Q: The target is a DUF2480 domain-containing protein, with the sequence: MEEIVNRVANSKLKTFNLEDLYPAGKREQIDISQWLTEGFILREKDFRDSLKNHDWSAYSDAYVALHCSTNAIVPAWAYMLVTTYLQPVAKKVVVGNLTDLETVLYTEKIETLDVSVYQDEYVIVKGCSNRPVPQNAYILLTQKLQSVVKSLMFGEACSSVPLYKSK

The starting minibinder is: GLSREERRERAEEIIERAEELMERLEEQGFEDLARTAERYRREAQEAVEHDVESFDVDRAMLFIEIVEDILN

Co-folded model of the target and the binder:
Amino acid sequence: MEEIVNRVANSKLKTFNLEDLYPAGKREQIDISQWLTEGFILREKDFRDSLKNHDWSAYSDAYVALHCSTNAIVPAWAYMLVTTYLQPVAKKVVVGNLTDLETVLYTEKIETLDVSVYQDEYVIVKGCSNRPVPQNAYILLTQKLQSVVKSLMFGEACSSVPLYKSK
Amino acid sequence: GLSREERRERAEEIIERAEELMERLEEQGFEDLARTAERYRREAQEAVEHDVESFDVDRAMLFIEIVEDILN
């Protein structure tokens, strides 16, 4: 069995990778214009009938983004009604595109993140290339970490960008 | 701002400190940080040799100070 050499200085630099917070599960997008007359006109009875006949089981355990791809004026109650069908089956429902969905998911993750383990630590935040981590996640993380860390850097491939050092 | 002489003095300081950090970082397995220190050393060297006013002294010093704290 080969002996593993543990370098002491490696333990002083803490790495934070936002991809580790990426919520598991499928993402689905629903374009509500499919239930509007000619994609533009909300006719309440037709809309309600379409929702009753829709197969909502397809969204089981999914994170769902609701949007309208047309310029239709869609009142809040229409999005709310769609949400009443999704709530029993979906993990989360958001109005917007997939980026808006990821932003809401990451906001919730970071809001509940316990950063006390980084108190007075030297932290490097890794750049992400394999998951759609929204830009706002980096901003929210920085706001939380800066109050507790000794220093903060950003790590890209082959470079480290210094951001902050406490006094 | 810094005078031409002050910028040169700071760049020379960065060269010296970055060279020491490169050796310590390599010894401890921090290859990415060592490459970053080498880049700052090279940029500072160019600033001294070619009187480059655009060299970001403050950014380079911030990196050096963080890494020195990590290694102490």
């Amino acid at each position: 069995m080969e002996e593993i050499v543990n370098r002491v200085a490696n333990s002083k630099l803490k790495t934070f990778n936002l991809e580790d917070l990426y919520p598991a599960g499928k993402r689905e997008q629903i374009d509500i214009s499919q239930w509007l007359t000619e994609g533009f006109i909300l006719r309440e009875k037709d809309f309600r009938d379409s929702l009753k006949n829709h197969d909502w089981s397809a969204y089981s355990d999914a994170y769902v983004a609701l949007h309208c791809s047309t310029n239709a004026i869609v009142p809040a109650w229409a999005y709310m009604l769609v949400t009443t069908y999704l709530q029993p089956v979906a993990k989360k429902v958001v109005v917007g595109n997939l980026t808006d969905l990821e932003t809401v998911l990451y906001t919730e993750k970071i809001e509940t993140l316990d950063v006390s383990v980084y108190q007075d630590e030297y932290v490097i935040v890794k750049g992400c290339s394999n998951r759609p981590v929204p830009q706002n996640a980096y901003i929210l993380l920085t706001q939380k970490l800066q109050s507790v860390v000794k220093s903060l850097m950003f790590g890209e491939a082959c470079s480290s960008v210094p951001l902050y050092k406490s006094k | 701002g810094l005078s031409r002489e002050e910028r040169r003095e700071r760049a020379e300081e960065i060269i010296e400190r970055a060279e020491e950090l490169m050796e310590r970082l390599e010894e401890q397995g921090f290859e990415d940080l060592a490459r970053t220190a080498e880049r700052y050393r090279r940029e500072a060297q160019e600033a001294v040799e070619h009187d480059v006013e655009s060299f970001d002294v403050d950014r380079a010093m911030l990196f050096i100070e963080i890494v020195e704290d990590i290694l102490n």

All structures and binding effects discussed here are predictions, not measurements.

How would binding to the target shift if the binder took on p.Thr36Ser?

A: Thr36, in the binder's second helix, rests against target Ser160 and hydrogen-bonds to its backbone. Binding would probably not shift, so the parent sequence stays. Serine keeps that bond and adds one to the Ser160 side chain, while binder Tyr40 bonds to the Ser160 backbone. The contacts do not explain why these additions bring no gain.

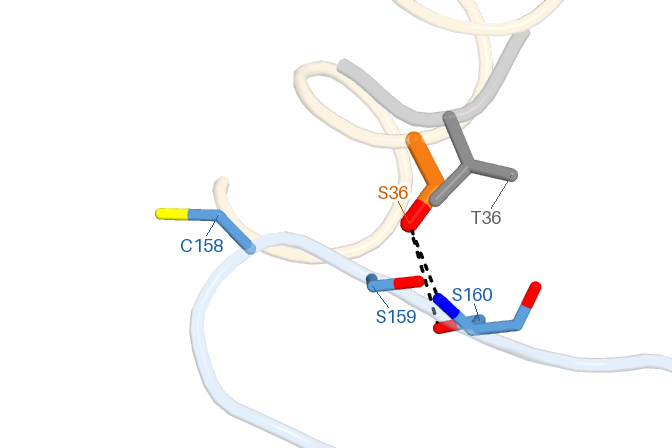
The p.Thr36Ser site with target Cys158, Ser159 and Ser160; close-ups show the old side chain in gray, the new one in orange and target residues in blue. The close-ups each come from a single predicted structure, whose polar contacts are dashed; the text counts only contacts that most of the models share.

Q: Does p.Gln28Val leave binding unchanged?

A: Gln28, in the binder's first helix, only grazes target Ala9 and Asn10. Yes, predicted binding is about the same, and the mutation is not kept. Valine meets target Asn6, and binder Asp69 gains a backbone hydrogen bond to target Lys12, apparently with little net effect.

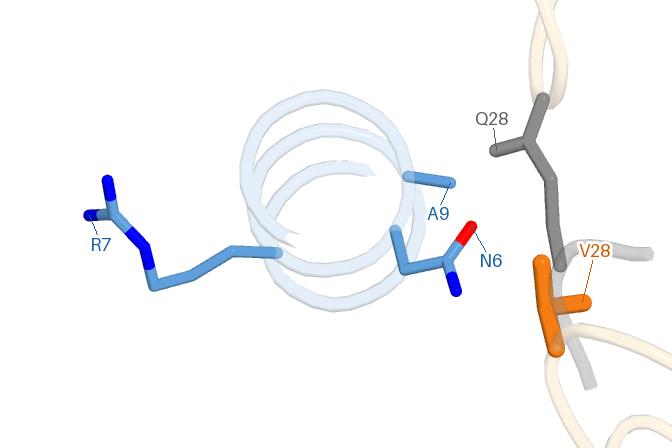
The p.Gln28Val site with target Asn6, Arg7 and Ala9.

Q: Is p.Asp69Arg tolerated without loss of affinity?

A: Asp69, in the binder's third helix, lies against target Tyr122 and forms a salt bridge with target Lys165. No, predicted affinity falls sharply, and aspartate stays. The design has no reliably modelled binding position. A likely reason is that arginine puts a bulky, positive side chain beside the lysine, turning attraction into repulsion.

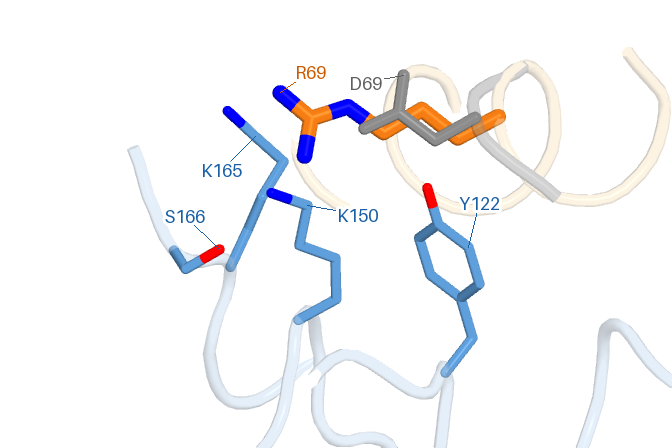
The p.Asp69Arg site with target Tyr122, Lys150 and Lys165.

Q: What would p.Arg59Met do to binding?

A: Arg59, in the binder's third helix, leans on target Pro162. Binding would probably hold steady, so the parent sequence stands. Methionine touches the same proline, while binder Phe30 trades target Ala9 for Ser11. This suggests that the contact at position 59 depends on the side chain's carbons more than its charge.

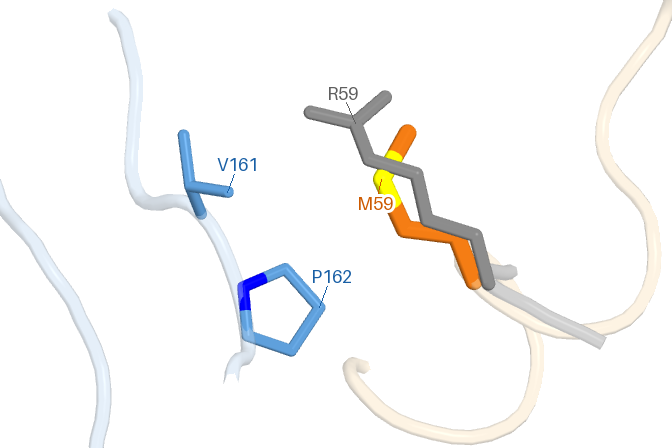
The p.Arg59Met site with target Val161 and Pro162.

Q: Is binding the same with p.Arg35Leu?

A: Arg35, in the binder's second helix, just brushes target Cys158. Yes, binding is expected to be about the same, and arginine remains. Leucine sits more fully against the cysteine, but binder Phe30 loses its contact with target Ala9. The two changes may offset each other, or both may be minor.

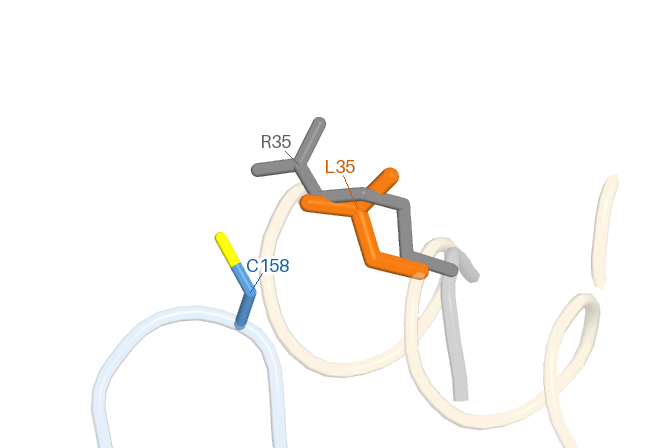
The p.Arg35Leu site with target Cys158.

Q: Can the binder take p.Leu71Trp without losing affinity?

A: Leu71, near the end of the binder's third helix, has no consistent contact with the target. No, affinity is predicted to drop, so leucine stays. The modelled placement is too uncertain for contacts to explain the loss. Possibly the large ring crowds the interface or disturbs the binder's own helices.

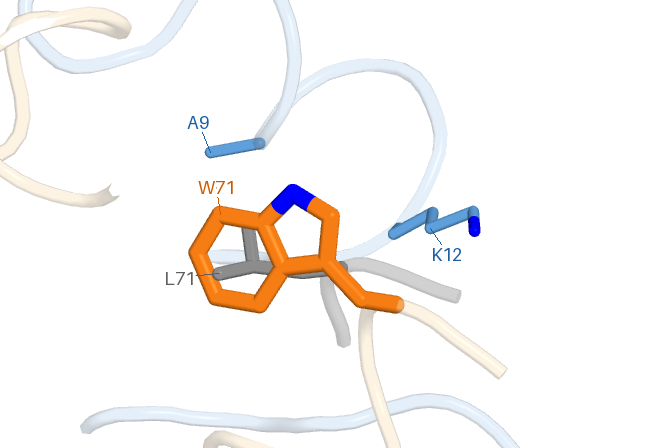
The p.Leu71Trp site with target Ala9 and Lys12.

Q: How would binding respond to p.Glu27Lys?

A: Glu27, in the binder's first helix, makes no lasting target contact. Binding would probably not move, and the mutation is set aside. The new lysine hydrogen-bonds to target Arg7 through its own backbone. Neither side chain engages the target steadily, which may be why reversing the charge matters so little.

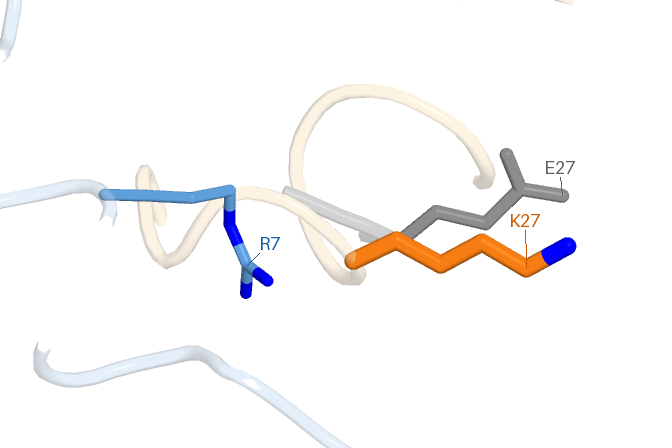
The p.Glu27Lys site with target Arg7.

Q: Does p.Leu62Gln leave binding as it is?

A: Leu62, in the binder's third helix, sits against target Pro162. No, predicted binding goes down, and leucine is retained. The new design cannot be placed on the target with confidence. Glutamine's polar amide is probably a poorer partner than leucine for the nonpolar proline ring.

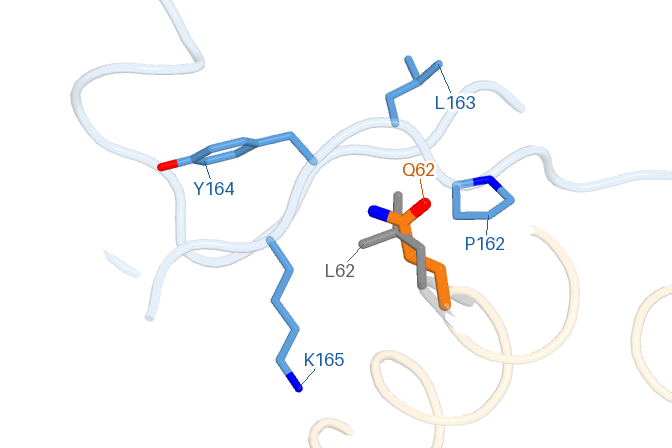
The p.Leu62Gln site with target Pro162, Leu163, Tyr164 and Lys165.

Q: Is affinity preserved with p.Ile66Thr?

A: Ile66, in the binder's third helix, nestles among target Ser151, Met153 and Lys165. No, a loss of affinity is predicted, so the parent sequence stays. The binding arrangement becomes uncertain. Threonine keeps isoleucine's branching near the backbone but is smaller and polar, so it probably covers this patch of target strands less well.

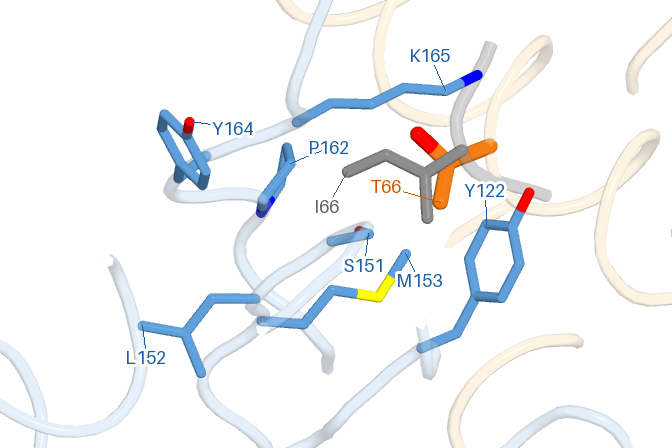
The p.Ile66Thr site with target Ser151, Met153, Pro162 and Lys165.

Q: And how would binding shift with p.Ile66Met?

A: This replaces the same isoleucine against target Ser151, Met153 and Lys165. Binding would likely weaken, and isoleucine again stays. No dependable bound structure emerges here either. Since methionine is nonpolar but unbranched and flexible, the position seems to need a particular shape as well as hydrophobicity.

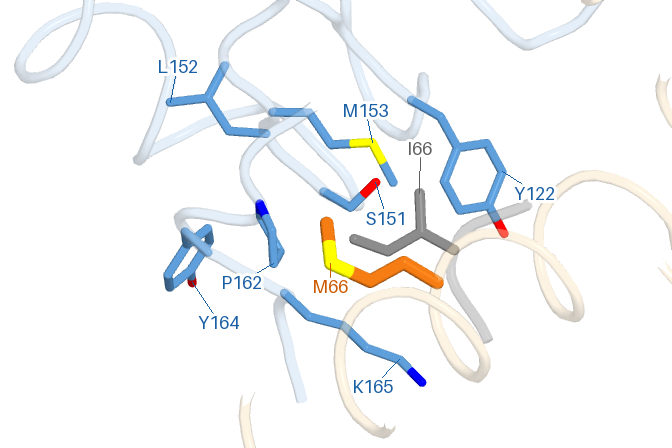
The p.Ile66Met site with target Ser151, Met153, Pro162 and Lys165.

Q: Does p.Phe63Trp leave binding unchanged?

A: Phe63, in the binder's third helix, contacts target Met153 and Pro162. No, predicted binding goes up greatly, and this design becomes the parent sequence. Tryptophan keeps Pro162, gives up Met153, and both touches and hydrogen-bonds to target Ser160. Binder Asp32 now meets target Ala157 and Cys158, and binder Leu33 meets Ala157.

Meanwhile, binder Phe30 leaves target Leu13, binder Thr36 loses its bond to the Ser160 backbone, and binder Asp69 loses its salt bridge with target Lys165. Tryptophan probably outweighs these losses because it offers both a broad ring for the proline and an NH donor for the neighboring loop.

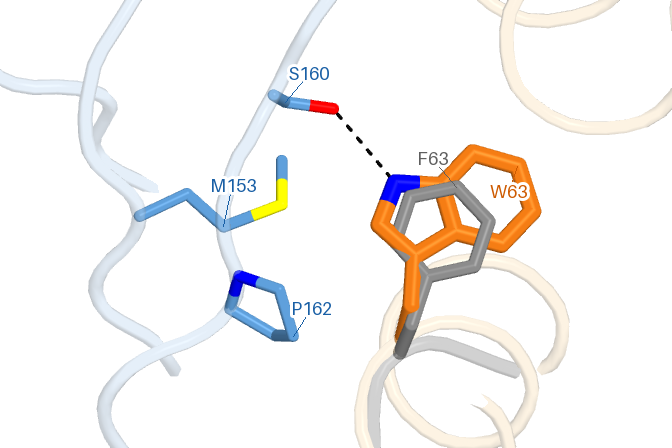
The p.Phe63Trp site with target Met153, Ser160 and Pro162.

Q: Does the new parent sequence tolerate p.Phe30Pro without loss of affinity?

A: Phe30, in the loop between the binder's first two helices, now touches target Ala9 and Lys12. Yes, predicted affinity is essentially unchanged, though the mutation is not adopted. Proline makes no persistent target contact, which suggests that the phenylalanine ring contributes little.

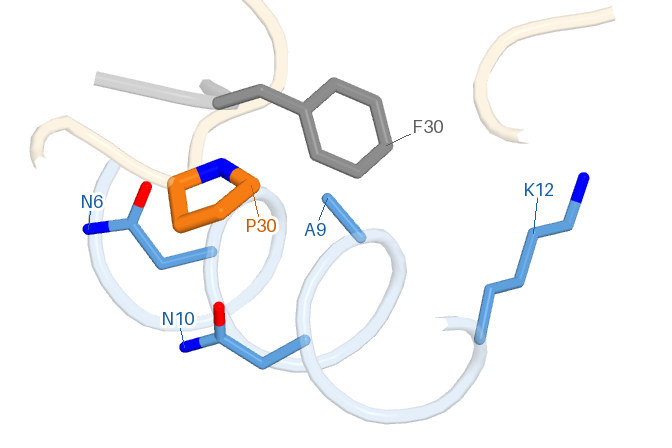
The p.Phe30Pro site with target Asn6, Ala9, Asn10 and Lys12.

Q: With Trp63 in the binder, how would p.Thr36Ser shift binding?

A: Binder Thr36 now hydrogen-bonds to the backbone of target Ala157, Cys158 and Ser159. Binding would probably strengthen, and the mutation joins the parent sequence. Serine keeps those bonds and also reaches the backbone and side chain of target Ser160, while binder Tyr40 bonds to the Ser160 backbone.

Dropping threonine's methyl group may let the hydroxyl settle closer into the loop. The same mutation is neutral in the starting design, so its predicted benefit depends on Trp63.

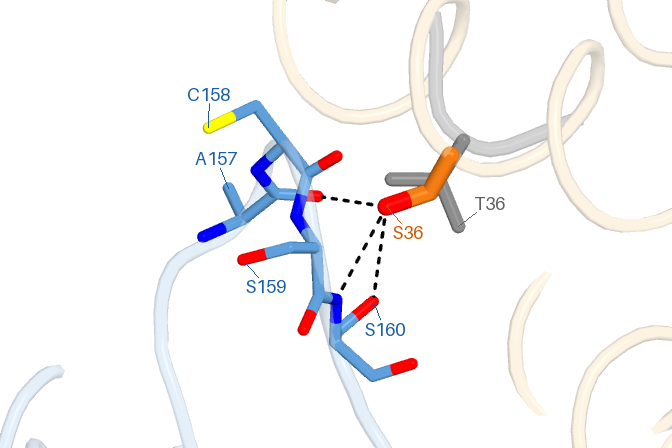
The p.Thr36Ser site with target Ala157, Cys158, Ser159 and Ser160.

Q: Does binding stay the same with p.Ser36Gln?

A: Binder Ser36 bonds along the target backbone from Ala157 to Ser160, and to the Ser160 side chain. No, computed binding goes down, so serine stays. Glutamine touches Ser159 and Ser160 and still bonds to Ser160, but the other backbone bonds disappear, as does the one from binder Tyr40. It is probably too long to fit where the small hydroxyl does.

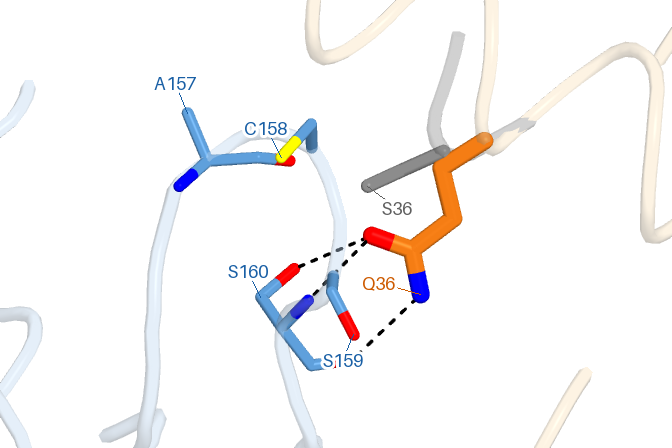
The p.Ser36Gln site with target Ala157, Cys158, Ser159 and Ser160.

Q: Is p.Ile70Met tolerated with no cost in affinity?

A: Ile70, in the binder's third helix, rests on target Tyr122. Yes, expected affinity is about level, and the parent sequence is unchanged. Methionine keeps Tyr122 and extends to target Lys12 and Leu13, while binder Gln28 gains a hydrogen bond to Lys12. The cost of ordering a flexible side chain may cancel the extra contact.

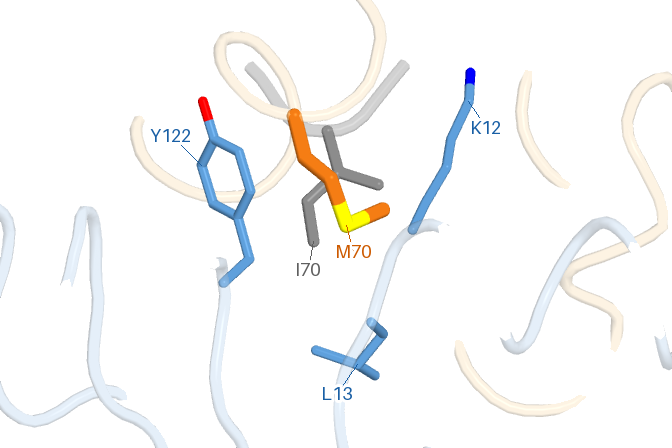
The p.Ile70Met site with target Lys12, Leu13 and Tyr122.

Q: What would happen to binding with p.Phe30Asp?

A: Binder Phe30 lies against target Ala9 and Lys12. Binding would probably strengthen, and the mutation is carried forward. Aspartate touches target Arg7 and Ala9 and hydrogen-bonds to the backbone of Ala9 and Asn10. The backbone of binder Gly29 bonds to Arg7, binder Leu33 meets Ala9 and Asn10, and binder Glu31 no longer sits near the like-charged target Glu2.

The carboxylate probably suits exposed backbone NH groups near the start of this target helix, something neither the phenylalanine nor the proline side chain can offer.

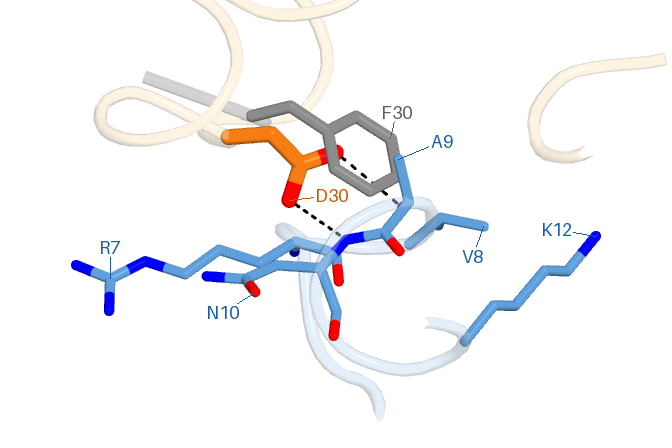
The p.Phe30Asp site with target Arg7, Ala9, Asn10 and Lys12.

Q: Is binding unaffected by p.Asp69Tyr?

A: Binder Asp69 now hydrogen-bonds to target Tyr122 and touches both it and Lys165. No, predicted binding drops steeply, and aspartate is kept. The design's position on the target is uncertain, so its contacts cannot be read. With arginine also faring badly, the site appears to favor a short, negative side chain over a large one.

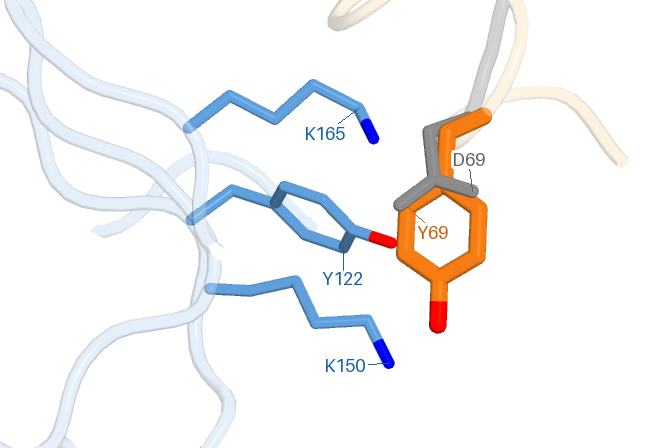
The p.Asp69Tyr variant laid onto the parent sequence's pose, with target Tyr122, Lys150 and Lys165.

Q: Can p.Ile66Leu be made without loss of affinity?

A: Binder Ile66 now contacts target Ser151, Met153, Pro162 and Lys165. No, modelled affinity is lower, so isoleucine remains. Leucine touches the same residues, although binder Glu65 loses contact with Lys165, so the contacts explain little. Together with threonine and methionine, it suggests that isoleucine's exact shape matters.

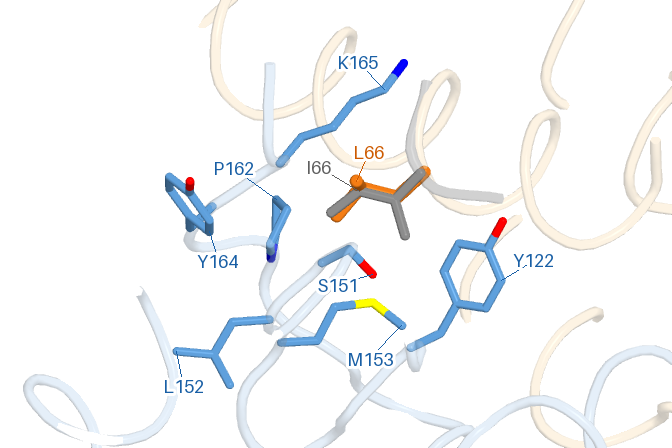
The p.Ile66Leu site with target Ser151, Met153, Pro162 and Lys165.

Q: Which design comes out best overall?

A: The one carrying p.Phe30Asp/p.Thr36Ser/p.Phe63Trp, which is predicted to bind far better than the starting design, with a confidently modelled interface. Its sequence is: GLSREERRERAEEIIERAEELMERLEEQGDEDLARSAERYRREAQEAVEHDVESFDVDRAMLWIEIVEDILN

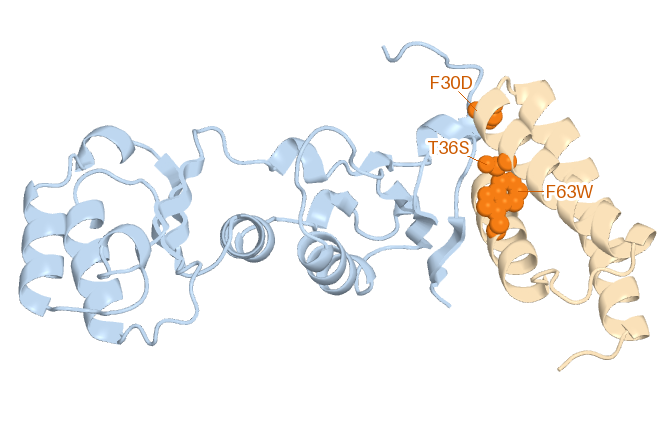
The whole final complex, with the target in pale blue, the binder in pale orange and the side chains that differ from the start as orange spheres.

Q: What does this target want from a binder?

A: The predictions favor closely fitted nonpolar side chains against the target's strands: leucine at binder position 62 beside Pro162, and isoleucine at 66 over Ser151, Met153, Pro162 and Lys165. Tryptophan at binder position 63 spans target Pro162 and Ser160. Around this core they favor short polar side chains: serine at 36, in company with Trp63, for the target backbone from Ala157 to Ser160; aspartate at 30 for the backbone of target Ala9 and Asn10; and aspartate at 69 beside target Tyr122 and Lys165.

They disfavor arginine or tyrosine at binder position 69 most strongly, and also glutamine at 36 or 62, tryptophan at 71, and even conservative replacements of Ile66. The mutations tried at 27, 28, 35, 59 and 70 make little predicted difference, even where they add contacts.